Interviewer: The starting design is an antibody Fv against YALI0E26433p, a protein from Saccharomycetales.

Target: MPTLHCLADLCLIPIGTGNASVSEYVTDVVRVIKASGLHYVLHSAGTTIEGPWDEVCATIGKAHEALHEKGVVRIQSDIRIGTRTDKDQSPQDKIDAVMRHLSKDEEKK

Starting design: VH: QVQLQESGAGLVKPSETLSLTCGVAGGSITGELWSWIRQPPGKGLEWIGEILHGGLPNYNPSLKSRVTISVDTSKSQFSLKLSSVTAADTAVYYCAREGVSASPNFYFDYWGQGTLVTVSS VL: DIQMTQSPSILSASVGDRVTITCRASQSIYNRLAWYQQKPGKAPTLVIYDASTLASGVPSRFSGTESGTEFTLTISSLQPDDFATYYCQQDYNPPLTFGQGTKLEIK

Predicted complex (target, then binder):
């Protein structure tokens, strides 16, 4: 049974926070992702997380839990997940691939 | 401002468990990343692992099978247990807090004074 | 694991010298690099973070640069307080790893 390795692009959106300290919530989310031990990159469109499918998804769930425990009652996440089995990727290759996809999406308006 | 202090037995027998506690004063233990780092005498630094309260710990793969890091918020402490120790585990053990830059990048901004643990038969 | 290789292992210098310590990462780590100073019997203290940003209270004679996977710590005019061991550390990918250290000794 193959291990399903993935690269997930996460945009986590707290809803209904009023005068939200958005930067404080972003920092809390990044701490959760870092504590998972998974490789990640923070970029202008969100956070890219790399690793086994189950671990990546569990980490995203923990990020939601952390913000809910601080009183955020609604959170929406936009998630793009890709998998690949035809070559090994370095962290740099994965970052470059994500950045190319983001550029293509913007061009296709 | 934030002060960290390691405590625990300085001598541990081979095959037993090394156990240390880091007391945190002058700040909240929740919402921060906390690490253990060790340094064998006369040698370099090795990251053991980190923990965020309420989350899963993240361990150095070289030690993962033997390491447990935990947080006790009621005592404002976090702890290290390292099982099945050998002479190779003799080191000064530091606890530390991970600060964050605007990037964000993480780095160790507060360190405890360190405590020597000797593994001797 | 990302290997951080420091050079030289030992550097002898005189007060007033310009000294450079190099750290090379085994892969790209962007600017996710910190430098620490450690004096005997003491814990390390932060000198540089984000590869080139001085930590609070660090004298301006310290500077950090990056070029690809090579990072440098420079002390422009060495002072007596600067004799210590210096470590680089990457924060790009777990496990977090340190260079083996550079001991800066008085000549």
């Amino acid at each position: 049974m193959p291990t399903l390795h993935c690269l997930a692009d996460l945009c986590l959106i707290p809803i209904g926070t009023g005068n939200a300290s958005v930067s404080e919530y972003v920092t809390d989310v990044v701490r959760v992702i870092k504590a998972s031990g998974l490789h990640y990159v923070l970029h202008s469109a969100g956070t890219t997380i790399e690793g086994p499918w189950d671990e990546v998804c569990a980490t995203i769930g923990k990020a939601h839990e952390a913000l809910h425990e601080k009183g955020v009652v609604r959170i929406q996440s936009d998630i793009r997940i890709g998998t690949r089995t035809d070559k090994d990727q370095s962290p740099q290759d994965k970052i470059d691939a994500v950045m190319r996809h983001l550029s293509k999406d913007e061009e296709k308006k | 401002q934030v002060q960290l202090q390691e405590s625990g037995a300085g001598l541990v027998k081979p095959s037993e468990t090394l156990s240390l506690t880091c007391g945190v004063a002058g700040g909240s233990i929740t919402g921060e990343l906390w690490s253990w780092i060790r340094q064998p005498p006369g040698k370099g630094l090795e990251w053991i692992g980190e923990i965020l309260h309420g989350g899963l710990p993240n361990y150095n793969p070289s030690l993962k099978s033997r390491v447990t890091i935990s947080v006790d918020t009621s005592k404002s402490q976090f702890s290290l247990k390292l099982s099945s120790v050998t002479a190779a585990d003799t080191a000064v053990y530091y606890c530390a807090r991970e600060g964050v830059s605007a990037s964000p990048n993480f780095y160790f901004d507060y360190w405890g004074q360190g405590t020597l643990v000797t593994v001797s038969s | 694991d990302i290997q951080m290789t420091q050079s030289p292992s030992i550097l002898s210098a005189s007060v007033g010298d310009r000294v450079t310590i190099t750290c090379r990462a085994s892969q790209s780590i962007y600017n996710r690099l910190a430098w620490y100073q450690q004096k005997p019997g003491k814990a390390p203290t932060l000198v540089i973070y984000d590869a080139s940003t001085l930590a609070s209270g660090v004298p301006s004679r310290f500077s950090g640069t990056e070029s690809g996977t090579e990072f440098t710590l420079t002390i422009s005019s060495l002072q007596p307080d600067d004799f210590a061991t210096y470590y680089c550390q990457q924060d790009y990918n777990p496990p977090l790893t340190f260079g083996q250290g550079t001991k800066l000794e008085i000549k």

How does it sit?

Designer: All structures and binding effects here are computed, not measured. H: and L: mark the binder's heavy and light chains, each numbered sequentially, and target residues have no prefix.

The Fv covers a helix running through Thr27, Val30, Arg31, Lys34 and Ala35. Lys34 forms salt bridges with H:Glu50, H:Glu98 and L:Asp91, while Arg31 pairs with H:Glu32. H:Leu33, H:Leu52 and H:Phe106 lay nonpolar side chains along the helix, and CDR-L3 reaches the following loop at Gly37 and His39. This is our baseline until a mutant improves on it.

Interviewer: Does H:E32W enhance predicted binding?

Designer: No, it greatly reduces it. This CDR-H1 swap removes the charge that pairs with Arg31 and adds a bulky ring. The mutant has no reliable pose, so I can't say what the tryptophan does.

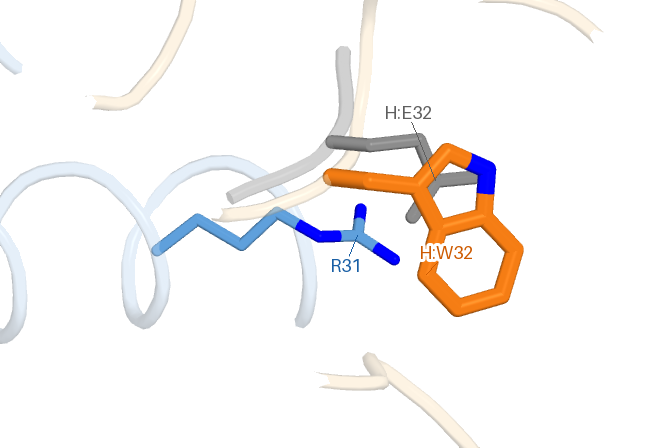
H:E32W is overlaid on the baseline pose near Arg31, with the old side chain gray, the new one orange and target residues blue. Here and below, any dashes link polar atoms that lie close in one sampled model; the discussion ignores those that don't recur across predictions.

Interviewer: For H:P104G, which way does predicted binding move?

Designer: Upward: it improves. In CDR-H3, H:Pro104 rests against Val30 and Leu42. Glycine trades that packing for a backbone hydrogen bond to Tyr40. It is more flexible and has the amide hydrogen that proline lacks, which may help the loop meet the target's strand. This becomes the baseline.

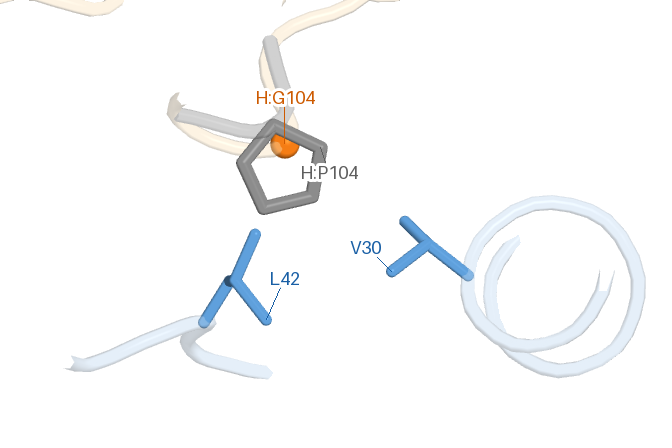
H:P104G is shown with Val30 and Leu42, the old binder overlaid on the new pose.

Interviewer: Is L:D91Y expected to raise or lower affinity?

Designer: It is expected to lower it. The CDR-L3 aspartate pairs with Lys34, whereas tyrosine finds no lasting contact. H:Asn58 gains a hydrogen bond to the Gly37 backbone, but H:Gly104 loses its bond to Tyr40. The losses probably outweigh the gain, and aspartate stays.

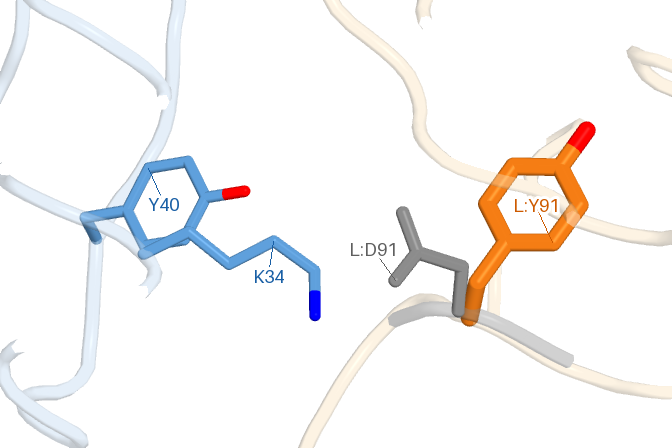
L:D91Y is shown with Lys34 and Tyr40.

Interviewer: Is the L:L96Y mutant predicted to bind more tightly than the baseline?

Designer: No, about as tightly. This CDR-L3 leucine only grazes Lys34, and the larger tyrosine lies against it. The extra packing brings no evident benefit, so the swap isn't kept.

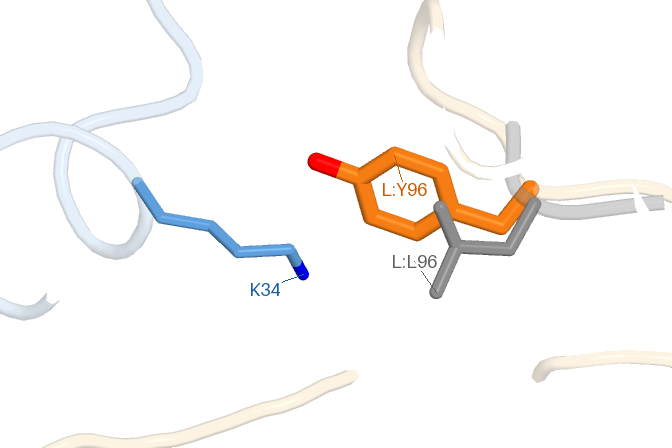
L:L96Y is shown beside Lys34.

Interviewer: Do H:E32Q and H:G104E together enhance modelled binding?

Designer: No, it is essentially unaltered. Neutral glutamine gives up the salt bridge and just brushes Arg31. H:Glu104 loses the backbone bond to Tyr40, but hydrogen-bonds to Thr27 and sits against Thr27 and Leu42, while H:Asn58 settles on Gly37. Gains and losses may cancel, though the swaps can't be judged separately. Neither is carried forward.

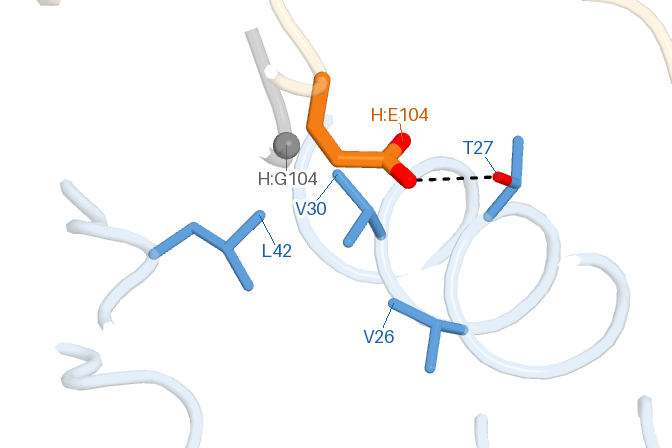
H:G104E is shown with Val26, Thr27, Val30 and Leu42.

Interviewer: For H:E32W with L:P94L, what is the direction of any predicted change?

Designer: Upward, and the pair joins the baseline. H:Trp32 lies against Arg31 in place of the salt bridge, and an aromatic ring can suit arginine's flat, charged end. In CDR-L3, L:Pro94 has no stable contact in the outgoing baseline, while leucine lightly touches Lys34 and Gly37.

Tryptophan alone fares far worse in the starting design, so its value seems to depend on context. The difference could come from L:Leu94, H:Gly104 or both.

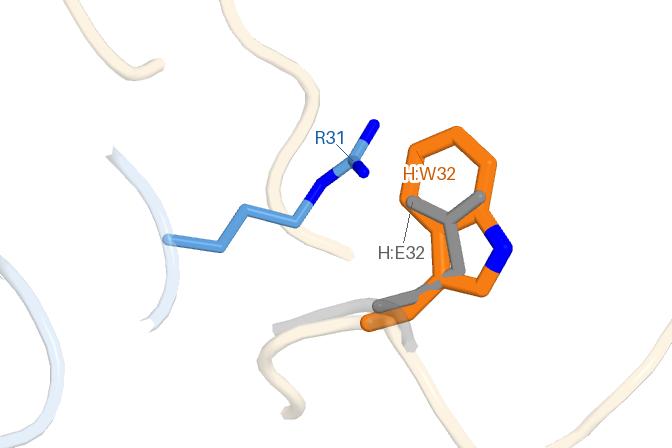
H:E32W is shown beside Arg31.

Interviewer: Is H:A102G expected to be affinity-enhancing or affinity-reducing?

Designer: Expected to be neither. Both residues merely skim Leu42 from CDR-H3, so the methyl group appears to matter little. H:Val100 loses its packing against Thr27 without an evident cost. Alanine stays.

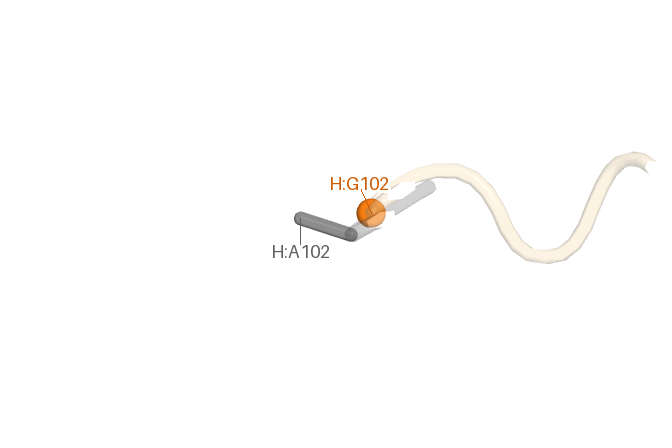
H:A102G is shown with no target residue near enough to draw.

Interviewer: Does H:E50Q give tighter predicted binding than the baseline?

Designer: No, weaker. Glutamine has nearly the shape of this CDR-H2 glutamate but no charge, and the salt bridge to Lys34 fades to a glancing contact. H:Glu98 loses its bridge too. L:Asp91 regains one that the baseline lacks, but the positive L:Arg32 now lies near the lysine. Lys34 probably needs the more acidic surroundings, so glutamate stays.

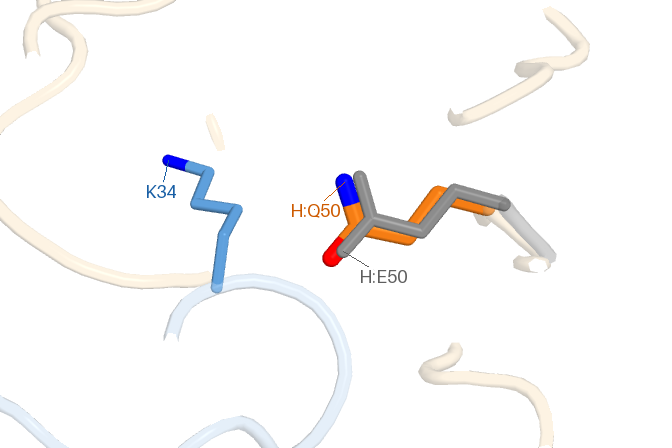
H:E50Q is shown beside Lys34.

Interviewer: Does combining H:L33D and H:N58L enhance computed binding?

Designer: No, it reduces it sharply. In the baseline, H:Leu33 in CDR-H1 nestles against Arg31, Lys34 and Ala35, and H:Asn58 in CDR-H2 hydrogen-bonds to the Ala35 backbone. The mutant can't be placed with confidence. Aspartate may be costly to bury, and leucine's side chain cannot make that hydrogen bond, but I can't divide the blame. Both are dropped.

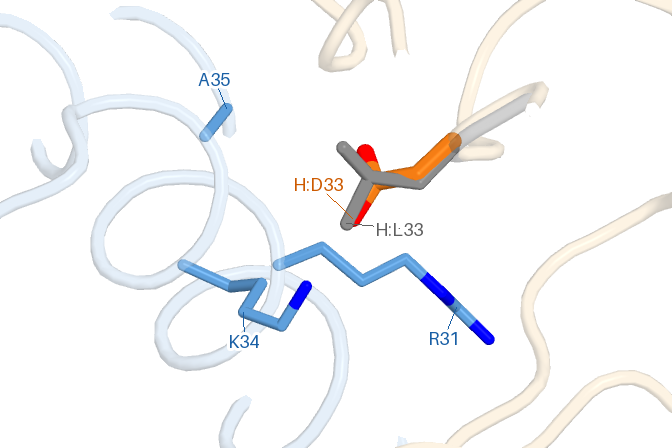
H:L33D is overlaid on the baseline pose with Arg31, Lys34 and Ala35.

Interviewer: Which way, if any, does H:G55N shift predicted binding?

Designer: Upward. This CDR-H2 glycine has no consistent contact, whereas asparagine rests on Ala35. Its neighbors engage too: H:Leu52 gains packing against Arg31, the H:Gly54 backbone hydrogen-bonds to Lys62, and H:Asn58 bonds to the Lys34 backbone. The benefit may come from seating the whole loop better. This is the new baseline.

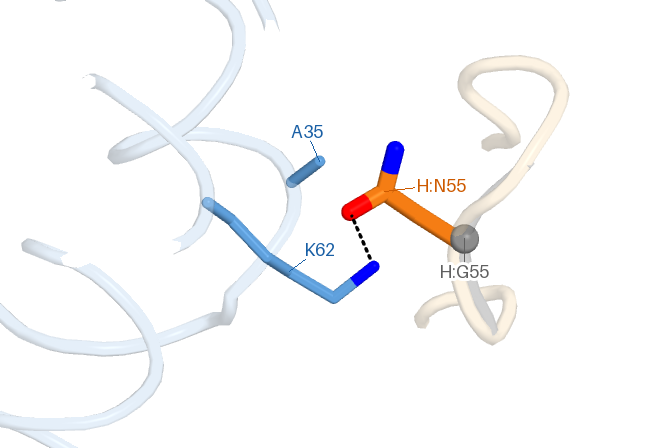
H:G55N is shown with Ala35 and Lys62, the old binder overlaid on the new pose.

Interviewer: Should we expect L:R32M to enhance or reduce affinity?

Designer: Expect a reduction. In the baseline, this CDR-L1 arginine lies against Tyr40 and hydrogen-bonds to both its backbone and its side chain. Methionine is also long, but lacks those donor groups and holds no steady contact, which likely explains the decline. Arginine stays.

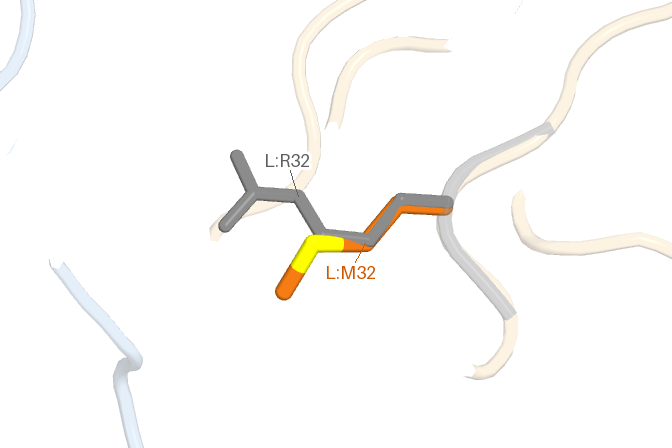
L:R32M is shown with the old binder overlaid on the new pose and no target residue near enough to draw.

Interviewer: Is the H:L52N mutant modelled to bind more tightly than the baseline?

Designer: No, far less tightly. This CDR-H2 leucine covers Arg31, Val32 and Ala35, and the mutant has no trustworthy pose. I infer that a polar amide is a poor substitute on that largely nonpolar patch. Leucine stays.

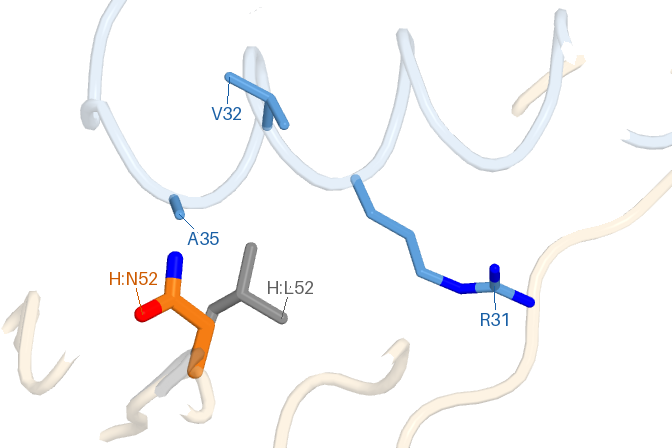
H:L52N is overlaid on the baseline pose with Arg31, Val32 and Ala35.

Interviewer: Does H:L56P enhance predicted binding?

Designer: No, it is about the same. Leucine grazes Ala35 from CDR-H2, and proline grazes Ala35 and Lys62. The hydrogen bonds from H:Gly54 to Lys62 and from H:Asn58 to the Lys34 backbone disappear, suggesting that neither is essential. The baseline stands.

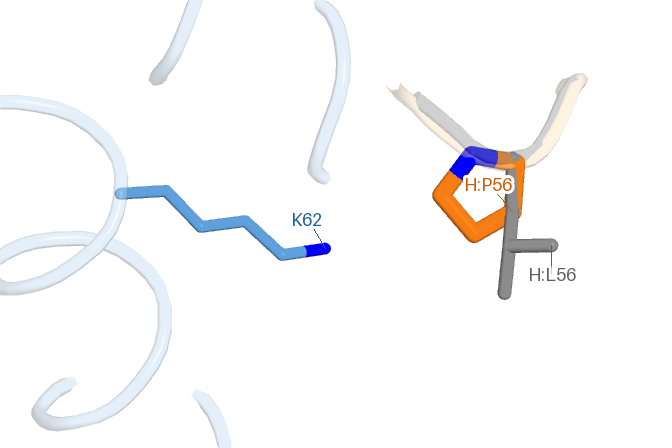
H:L56P is shown with Lys62, the old binder overlaid on the new pose.

Interviewer: For H:L33F with H:S103R, which way does computed binding go?

Designer: Steeply downward. Phenylalanine meets Arg31, Lys34 and Ala35 as leucine does, and the CDR-H3 arginine, like serine, hardly reaches Leu42. Elsewhere, L:Tyr92 gains contact with Val41, but H:Leu52 leaves Val32, H:Gly54 loses its bond to Lys62, and H:Asn58 loses its bond to the Ala35 backbone. The larger ring may unseat CDR-H2, or the added positive charge may be unwelcome near this basic helix. Neither swap is isolated, and neither is kept.

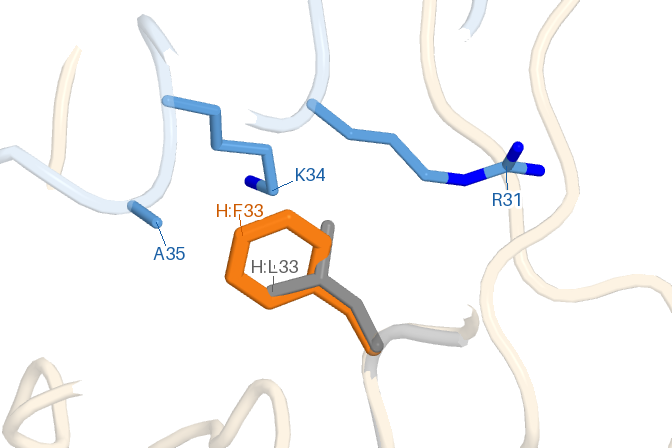
H:L33F is shown with Arg31, Lys34 and Ala35, the old binder overlaid on the new pose.

Interviewer: Is H:G31L expected to strengthen or weaken binding?

Designer: It is expected to do neither. This CDR-H1 glycine makes only slight contact with Arg31 in the baseline. Leucine hydrogen-bonds to it through the backbone, while H:Asn58 loses its bond to the Lys34 backbone. That may be an even trade, and glycine stays.

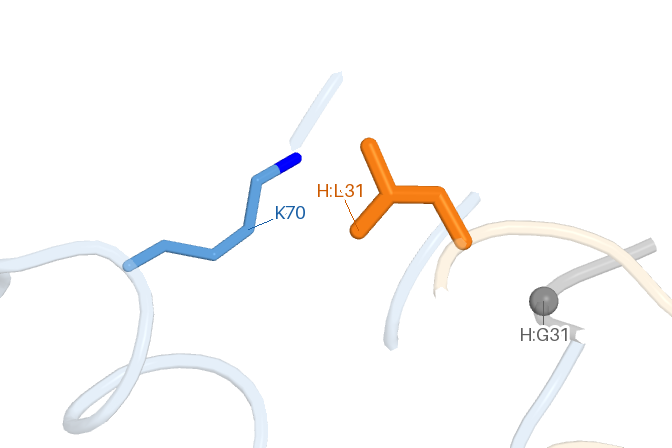
H:G31L is shown with Lys70.

Interviewer: Which design ranks best overall?

Designer: The one carrying H:E32W, H:G55N, H:P104G and L:P94L. It is predicted to bind far better than the start, with moderate confidence in the modelled interface.

Its sequence: VH: QVQLQESGAGLVKPSETLSLTCGVAGGSITGWLWSWIRQPPGKGLEWIGEILHGNLPNYNPSLKSRVTISVDTSKSQFSLKLSSVTAADTAVYYCAREGVSASGNFYFDYWGQGTLVTVSS VL: DIQMTQSPSILSASVGDRVTITCRASQSIYNRLAWYQQKPGKAPTLVIYDASTLASGVPSRFSGTESGTEFTLTISSLQPDDFATYYCQQDYNLPLTFGQGTKLEIK

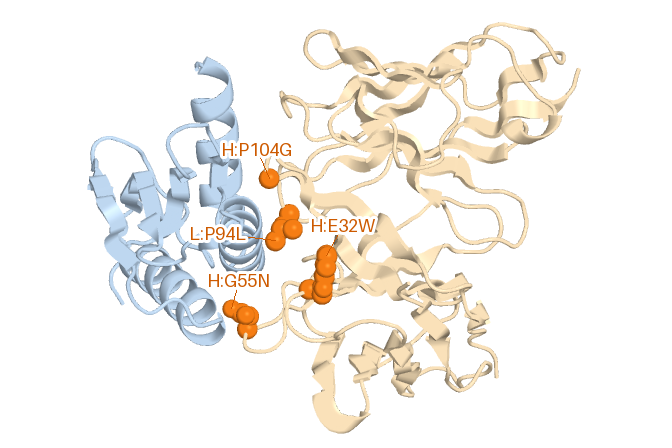
The whole final complex is shown with the target pale blue, the binder pale orange and side chains that differ from the start as orange spheres.

Interviewer: What does this target want from a binder?

Designer: The predictions favor acidic partners for Lys34 and nonpolar packing along its helix. H:Glu50 and H:Glu98 supply the charge, and L:Asp91 is preferred to tyrosine, although its salt bridge comes and goes. H:Leu33, H:Leu52 and H:Phe106 supply the packing, though no mutant tests the phenylalanine. Tryptophan at H:32 suits Arg31 in the company of H:Gly104 and L:Leu94.

Around that core, they favor asparagine at H:55 against Ala35, and hydrogen bonds to Tyr40 from a flexible H:Gly104 and from L:Arg32. Extra bulk at H:31 or L:96 offers little. They argue against neutralizing H:Glu50, making H:Leu52 polar or removing the donor groups of L:Arg32. Charge or bulk at H:33 also looks risky, though that evidence comes only from paired swaps.